# A minibinder against a barstar family protein

The binder covers a surface of a barstar family protein from Rhodanobacteraceae that runs from the N-terminus, across exposed strands, to a helix bearing several charges and the C-terminal tail. It is a 76-residue minibinder that meets this surface mainly with two helices.

Target sequence: MNSLLDIDLNAAASNGVFFVTQDDIAALHRKAQSTSLRTLPIDLHACTDKASLLRHLDDALHFPASFGGNWDALSDSLRDLSWLGSEGYLLLIMHAETLREADEAEFDIFMGILDEAAESWRAANVPFFACIALPESAADEADA

Starting binder sequence: SPLSLEEAKASVRYAFAFYTFPVDRKRGELSEEELDAKLERIKRKVRKRILPKVAEEDREAVEELIDELIEEYKAQ

Structure prediction before any mutation:
């Protein structure tokens, strides 16, 4: 059986950050259409540093003009999201391995910020899921 | 709510694959000691990420899978 992480998208208790396959990204997008979640694709292609990461997130999540462009601002923004007008969020993050390879320390900080946002939303009983796609070749090995 | 055992194992395999992906390209340039050090850091990250989501009765099996993946990676 191709084991997939089955994420309960209706339950804030299941909130978290998950590694998934690229096929899972498409499946999650379709599953979310039967929910009230706001689905936000985030493509980190060619993203190799903090500044590029923050620009990609700013663009993909439509941050307000007041966004300060730093880690504290990112953390505050991910715990807010009110400008998106939703009662739940699904972040579909692709090509994150480029940053991990180029700048492991900044990638780890980003992961920690996502974890903290997921817990903050869990405490507020709001669904929040950040799903990070494997590189295609790594998915083949993980599924074997 | 905790992950089922199968969900936890899948989560371990996917996290391990993600974290080892950059090592794959460089492993021919690494000494055995350098590879071991990288894999120990990866093991700690995978454990820290996954074990809090695993039911107590399933944690030993998940730990065993992590160790098995490390040994399999080194044997390639």
């Amino acid at each position: 059986m191709n084991s997939l992480l089955d994420i309960d998208l209706n339950a804030a208790a299941s909130n978290g950050v998950f590694f998934v396959t690229q096929d899972d990204i498409a499946a999650l997008h379709r599953k979310a259409q039967s929910t009230s979640l706001r689905t936000l694709p985030i493509d980190l292609h060619a993203c190799t540093d903090k500044a590029s990461l923050l620009r990609h997130l700013d663009d993909a999540l439509h941050f307000p003009a007041s966004f300060g462009g730093n880690w504290d601002a990112l953390s505050d923004s991910l715990r807010d999201l009110s400008w998106l007008g939703s009662e739940g969020y699904l972040l579909l993050i692709m090509h994150a391995e480029t940053l991990r390879e180029a700048d492991e320390a900044e990638f780890d900080i980003f992961m920690g910020i996502l974890d903290e946002a997921a817990e903050s939303w869990r405490a507020a009983n709001v669904p929040f899921f950040a799903c990070i796609a494997l590189p295609e070749s790594a998915a083949d090995e993980a599924d074997a | 709510s905790p992950l089922s055992l199968e969900e936890a194992k899948a989560s371990v395999r996917y996290a391990f694959a993600f974290y080892t992906f950059p090592v794959d390209r460089k492993r021919g340039e690494l000494s055995e000691e350098e590879l071991d050090a990288k894999l120990e850091r990866i093991k700690r990250k995978v454990r820290k990420r996954i074990l809090p989501k695993v039911a107590e009765e399933d944690r030993e099996a998940v730990e065993e899978l992590i160790d098995e993946l490390i040994e399999e990676y080194k044997a390639q």

Every structure and outcome here is computed, so the effects are plausible predictions that no measurement has verified. Swaps always refer to binder positions. Each candidate is made from the running best, initially the starting design, and compared with it.

## The first helix and the N-terminal loop

Q: Does P2G+E7Q+F18W+D24R hurt the binder's predicted binding?

A: No, it is predicted to help, and all four swaps carry forward in the new running best. W18 keeps the phenylalanine's contacts, including target F19, F107 and L134, adds P135, and makes a backbone hydrogen bond to target R100. R24 turns a like-charge encounter with target E141 into a salt bridge. G2 gains a backbone hydrogen bond to target S14, and Q7 settles against target S3 and I7. Any of these could contribute.

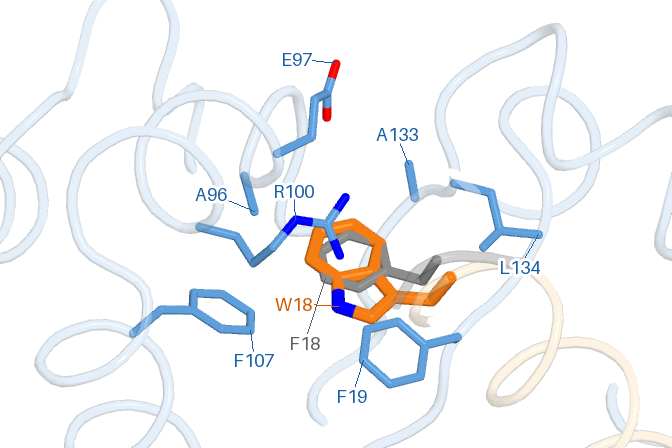
F18W beside target F19, R100, F107 and L134, with the old side chain in gray, the new one in orange and target residues in blue. In every panel, a dashed line is a polar contact in that particular model; a bond that most other predictions lack is treated as absent in the text.

Q: Would the S1P+Y14R+R24S+K53Y variant lose grip on the target?

A: No, its predicted grip stays about the same, and the running best stands. R14 keeps much of the tyrosine's packing and forms salt bridges with target D24 and D143, while Y53 rests on target G16 and F18. These gains may offset the loss of the bridge from position 24 to target E141. Position 1 only grazes the target either way.

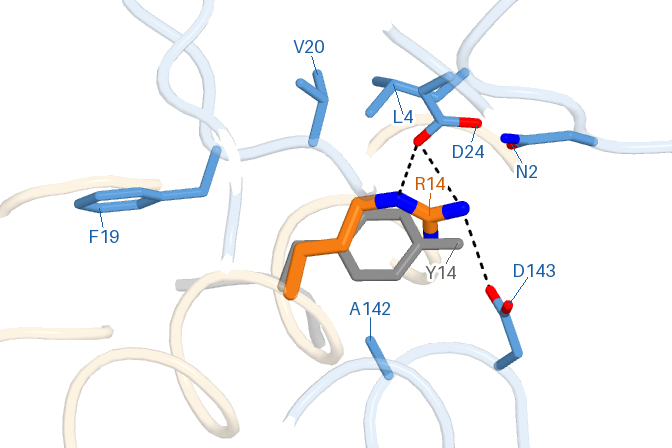
Y14R with target F19, D24, A142 and D143.

Q: How does E6D+R24M compare with the running best?

A: It probably matches it in the model and is not kept. Either acid at position 6 just brushes target S3. M24 gives up both packing and charge pairing with target E141, which suggests that this salt bridge is dispensable.

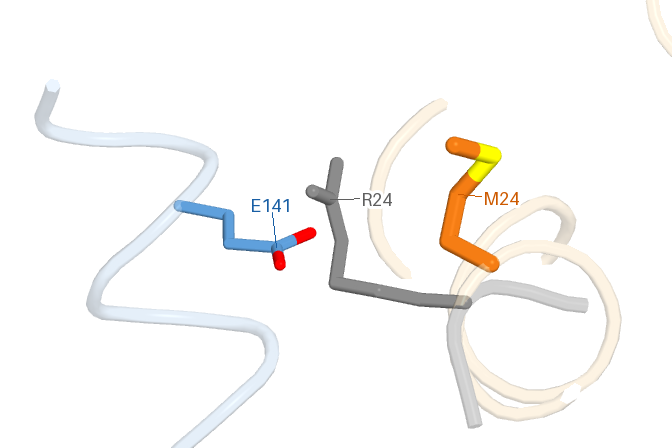
R24M next to target E141.

Q: With S11R+R41K, is predicted binding increased, decreased or unchanged?

A: Sharply decreased. K41 preserves the salt bridge to target E104, but position 11 moves from target L4 to F18 and the pose shifts. Binder G2, L3 and Q7 lose contacts as well. The long arginine may fit poorly here, though it is not tested alone.

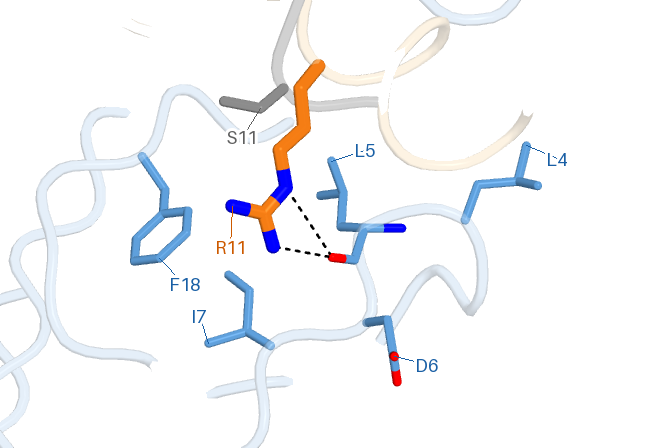
S11R among target L4, I7 and F18.

Q: Does G2P+W18Y+R24S+R47K hurt binding?

A: Yes, it is predicted to. P2 loses the backbone hydrogen bond to target S14, as expected of a residue with no amide hydrogen, and S24 loses the bridge to target E141. Y18 gains a hydrogen bond to the backbone of target E97 but no longer reaches A96, perhaps filling the site less well than tryptophan. Position 47 has no lasting contact in either form.

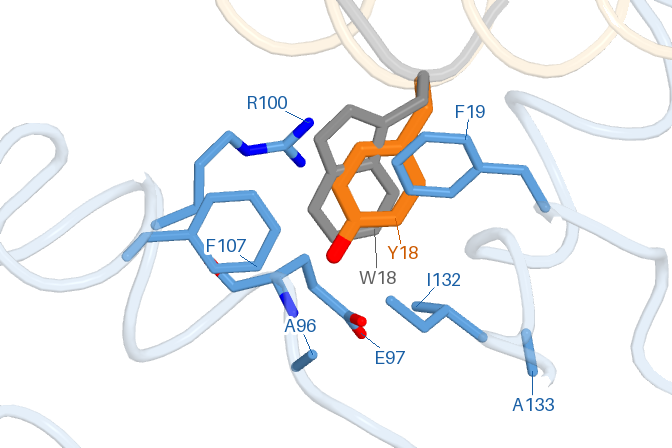
W18Y with target F19, A96, E97, R100 and F107.

Q: Would L3F+P22E loosen the binder's grip?

A: Yes, the modelled grip loosens greatly. Binder F3 still lies against target F18, but the nearby hydrogen bond from binder G2 disappears. Position 22 leaves target R100 for E101, putting one acid against another, and that repulsion may add to the cost.

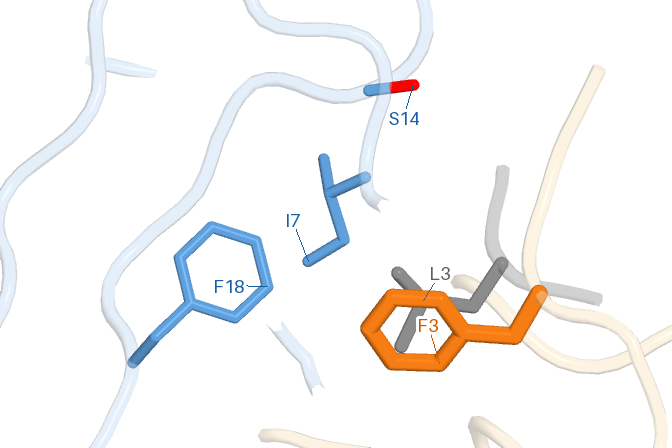
L3F near target I7, S14 and F18.

## The central strands and the charged rim

Q: How does Y14N+F21E measure up to the running best?

A: It probably outperforms it in the model, and both swaps join the running best. N14 sheds much of the tyrosine's contact, including a hydrogen bond to target D143, but bonds to the backbone of target F19. An exposed strand edge suits such a short amide. E21 still packs on target P135 and A138 while adding a salt bridge to R100 and a hydrogen bond to S137, despite the nearby acid E101. The two swaps' shares cannot be separated.

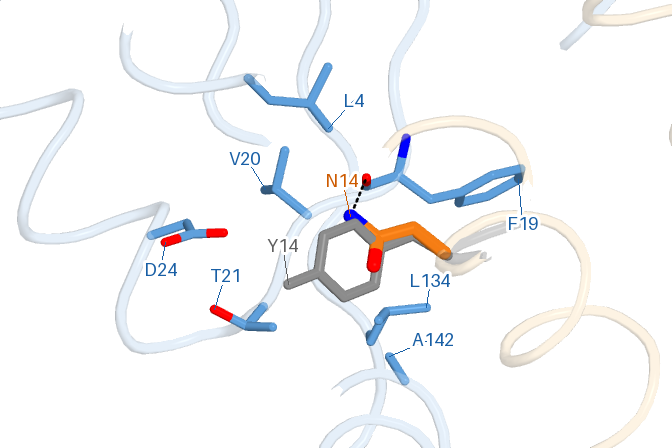
Y14N with target F19, V20, T21 and L134.

Q: Does R25A+R41M leave predicted binding increased, decreased or unchanged?

A: Essentially unchanged, so neither swap is kept. The salt bridges from binder R25 to target E101 and from binder R41 to target E104 both vanish, as does R25's repulsion with target R100. Exposed charge pairs compete with water, which may explain their small net worth.

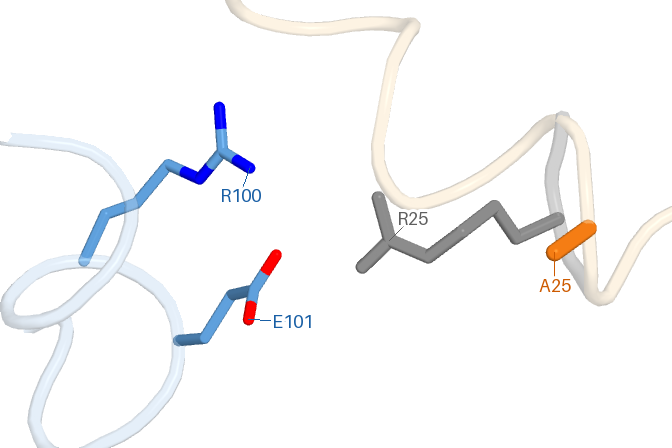
R25A opposite target R100 and E101.

Q: Does Q7R+R13N+R24I+R41L hurt binding?

A: Yes, predicted binding falls. R7 trades target S3 for D6, and binder G2 loses its hydrogen bond. I24 and L41 forfeit the bridges to target E141 and E104, while position 13 had little contact to lose. Each bridge has gone before without evident cost, so suspicion falls on R7 or on the combined losses.

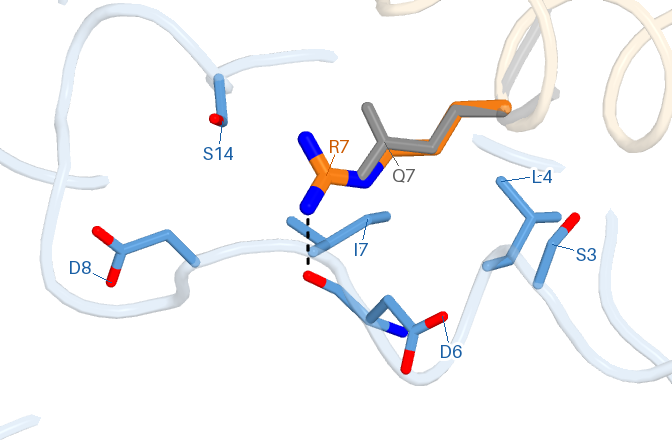
Q7R beside target S3, D6, I7 and S14.

Q: If E21R+R24W were made, would the binder lose grip?

A: Yes, its predicted grip weakens severely, and the pose shifts. R21 abandons target R100 and S137 to pair with E136, and W24 finds no stable partner. A positive charge where an acid faced target R100 plausibly helps push the helix out of place.

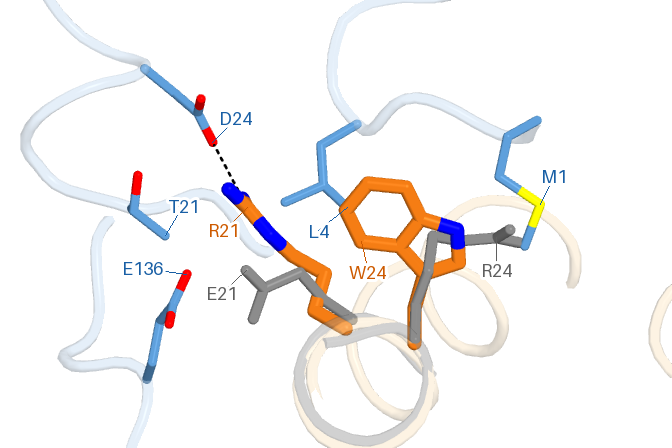
E21R and R24W with target T21, D24 and E136, the old binder laid onto the new pose.

Q: How does S11N+R13Q+E21D+R49N fare against the running best?

A: It probably ties in the model, leaving the running best in place. D21 retains the links to target R100 and S137, so the shorter acid seems able to do the same job. N49 exchanges packing on target F19 and M111 and a bridge to D115 for a hydrogen bond to the V17 backbone. N11 rests on target F18, and position 13 remains marginal.

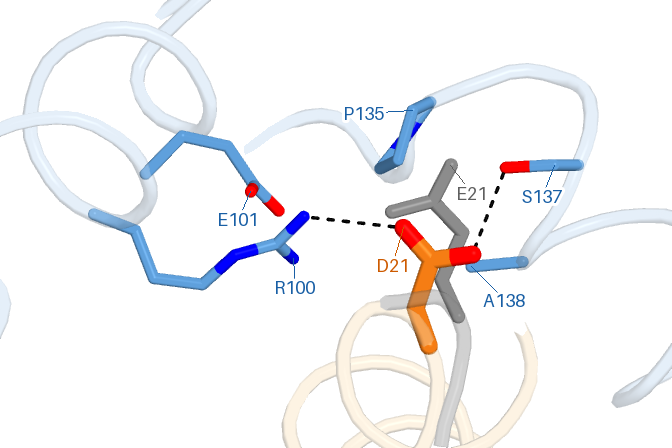
E21D with target R100, E101, S137 and A138.

Q: Is predicted binding increased, decreased or unchanged by E6A+W18F+E21H+R24S?

A: Decreased. Binder F18 loses target I132 and the backbone hydrogen bond to R100. H21 keeps the bond to target S137 but not the salt bridge to R100, so that arginine is held less closely from both positions. S24 drops the bridge to target E141, and A6's new backbone bond to target S3 apparently cannot compensate.

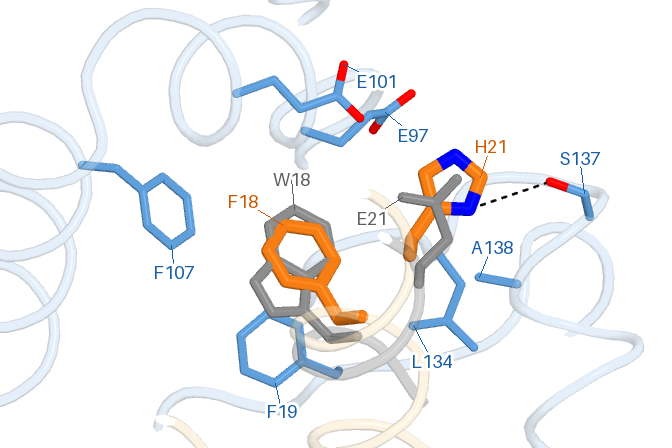
W18F and E21H among target F19, F107, L134 and S137.

Q: Does N14F+E21T+R25N+K53Y hurt binding?

A: Yes, the model expects weaker binding. F14 spreads over more of the target but loses the hydrogen bond to the target F19 backbone. T21 only skims target R100 and S137, and N25 leaves target E101. Even with Y53 on target G16 and F18, added packing does not seem to replace the lost polar contacts.

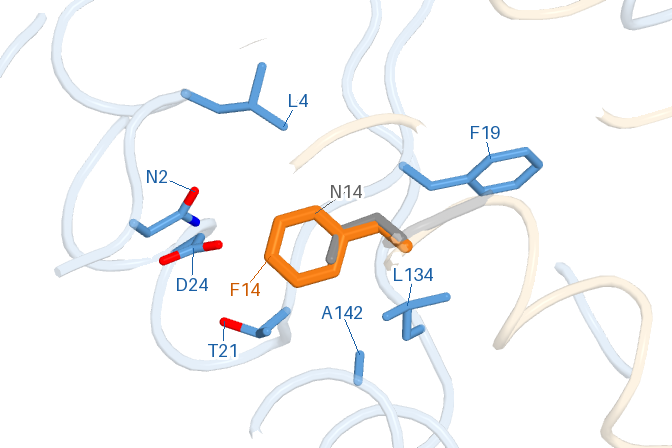
N14F with target L4, F19, T21 and L134.

Q: Would E6F+E21D+P22N+K53R cost the binder grip?

A: Yes, its predicted grip loosens. D21 again holds target R100 and S137, N22 touches R100 as proline did, R53 bonds to the backbone of target S14 and N15, and F6 makes only glancing contact. These contacts do not explain the decline, though binder G2 loses its hydrogen bond and Q7 slips off target I7.

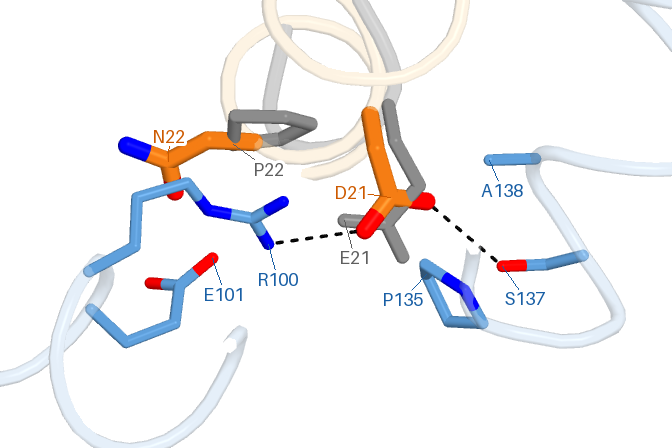
E21D and P22N facing target R100, E101 and S137.

Q: How does L3F+Q7H+E21H+R41Q compare with the running best?

A: It probably underperforms in the model. H21 hydrogen bonds to target R100 and S137 but lacks the acid's charge attraction. H7 keeps target I7 and loses S3, Q41 leaves target E104, and F3 stays on target F18. The result fits a preference for an acid at 21 without proving it.

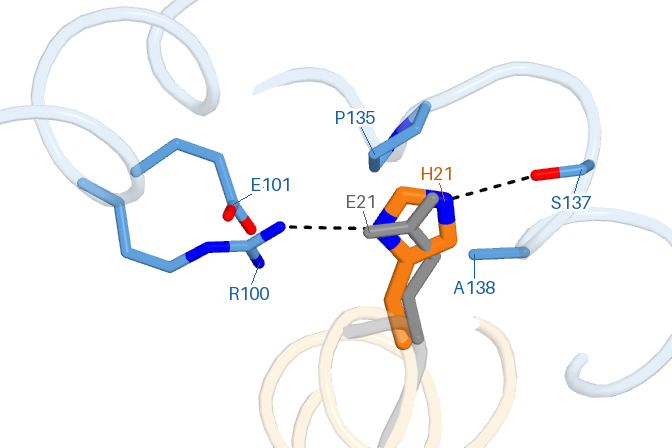
E21H with target R100, P135, S137 and A138.

## The hydrophobic patch and its flanks

Q: With G2P+W18F, is predicted binding increased, decreased or unchanged?

A: Decreased. Both swaps restore starting residues. P2 loses the hydrogen bond to target S14, and the smaller ring at 18 no longer reaches target A96 or I132. At least one of glycine and tryptophan therefore appears to matter, but the pair cannot say which.

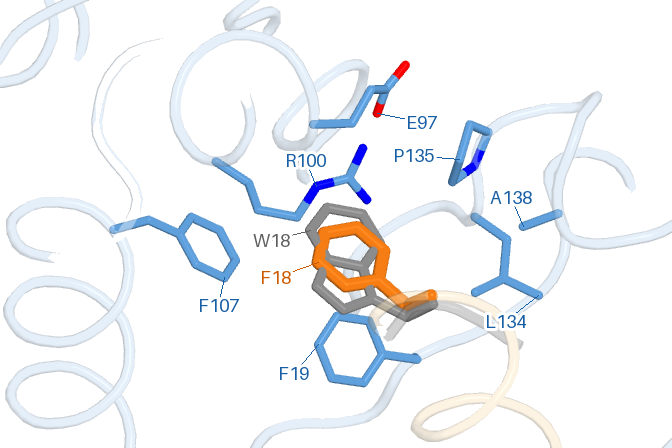
W18F against target F19, R100, F107 and L134.

Q: Does L3K+N14K hurt binding?

A: Yes, it is predicted to hurt badly. K3 leaves target F18, and K14 keeps only target L134, losing both packing and the hydrogen bond at F19. The pose shifts, and binder G2, Q7 and A10 lose contacts. Lysine seems a poor substitute for leucine against an aromatic ring, though either swap could be responsible.

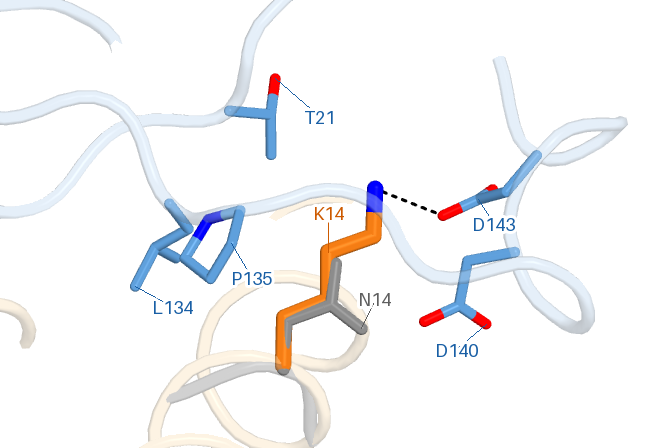
N14K near target T21, L134 and D143, the old binder laid onto the new pose.

Q: Would the Q7E+N14E+A17G+R25H variant lose grip?

A: Yes, a large loss is predicted, and the model cannot place the binder reliably, so its contacts are unknown. In the running best, these positions touch target I7, F19, A138 and E101, respectively. Extra negative charge facing an acidic target and a helix-weakening glycine are possible causes.

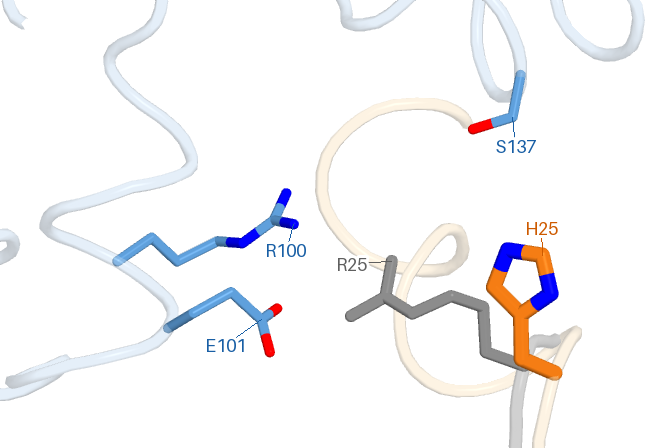
R25H near target R100, E101 and S137, the variant laid onto the earlier design's pose.

Q: How does Q7R+R49M stand against the running best?

A: It probably falls short in the model. M49 extends its packing to target V17 and F18 but loses the bridge to D115, which an earlier candidate gave up without evident cost. R7 again moves from target S3 to D6 while binder G2 loses its hydrogen bond. That recurrence makes Q7R the likelier cause, though it is never isolated.

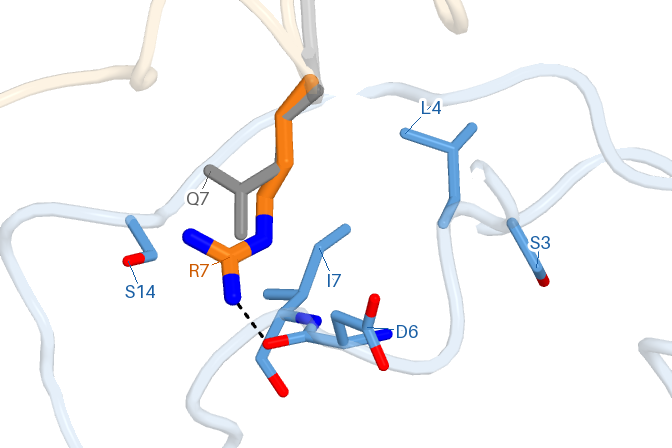
Q7R with target S3, L4, D6 and I7.

## The whole interface

The best design overall carries P2G+E7Q+Y14N+F18W+F21E+D24R. It is predicted to bind better than the starting design, with a confidently modelled interface.

Final binder sequence: SGLSLEQAKASVRNAFAWYTEPVRRKRGELSEEELDAKLERIKRKVRKRILPKVAEEDREAVEELIDELIEEYKAQ

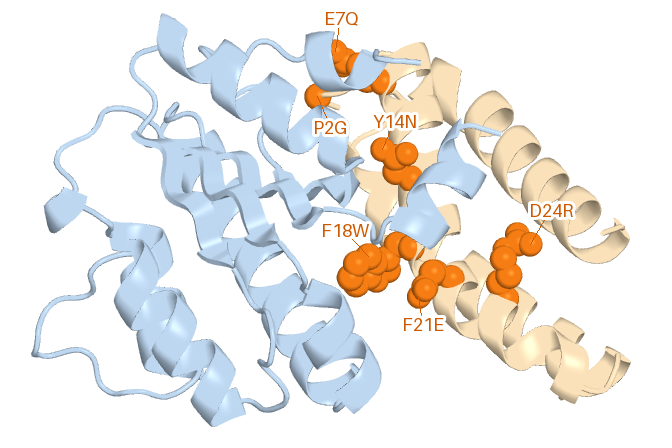
The final complex, with the target in pale blue, the binder in pale orange and side chains that differ from the start as orange spheres.

Because every candidate combines swaps, preferences at single positions are inferences. At the center, the predictions favor tryptophan at binder position 18, filling the site lined by target F19, A96, F107, I132 and L134. They favor asparagine at 14, bonded to the target F19 backbone, and an acid at 21 that engages target R100 and S137. Toward the N-terminus, they favor glycine at 2, leucine at 3 against target F18, and glutamine at 7 against target S3 and I7.

Binder R24, R25, R41 and R49 pair with target acids, but each can be replaced in some candidate with little predicted change. The predictions argue against smaller rings at 18, neutral or positive residues at 21, proline at 2, phenylalanine or lysine at 3, and arginine at 7 or 11.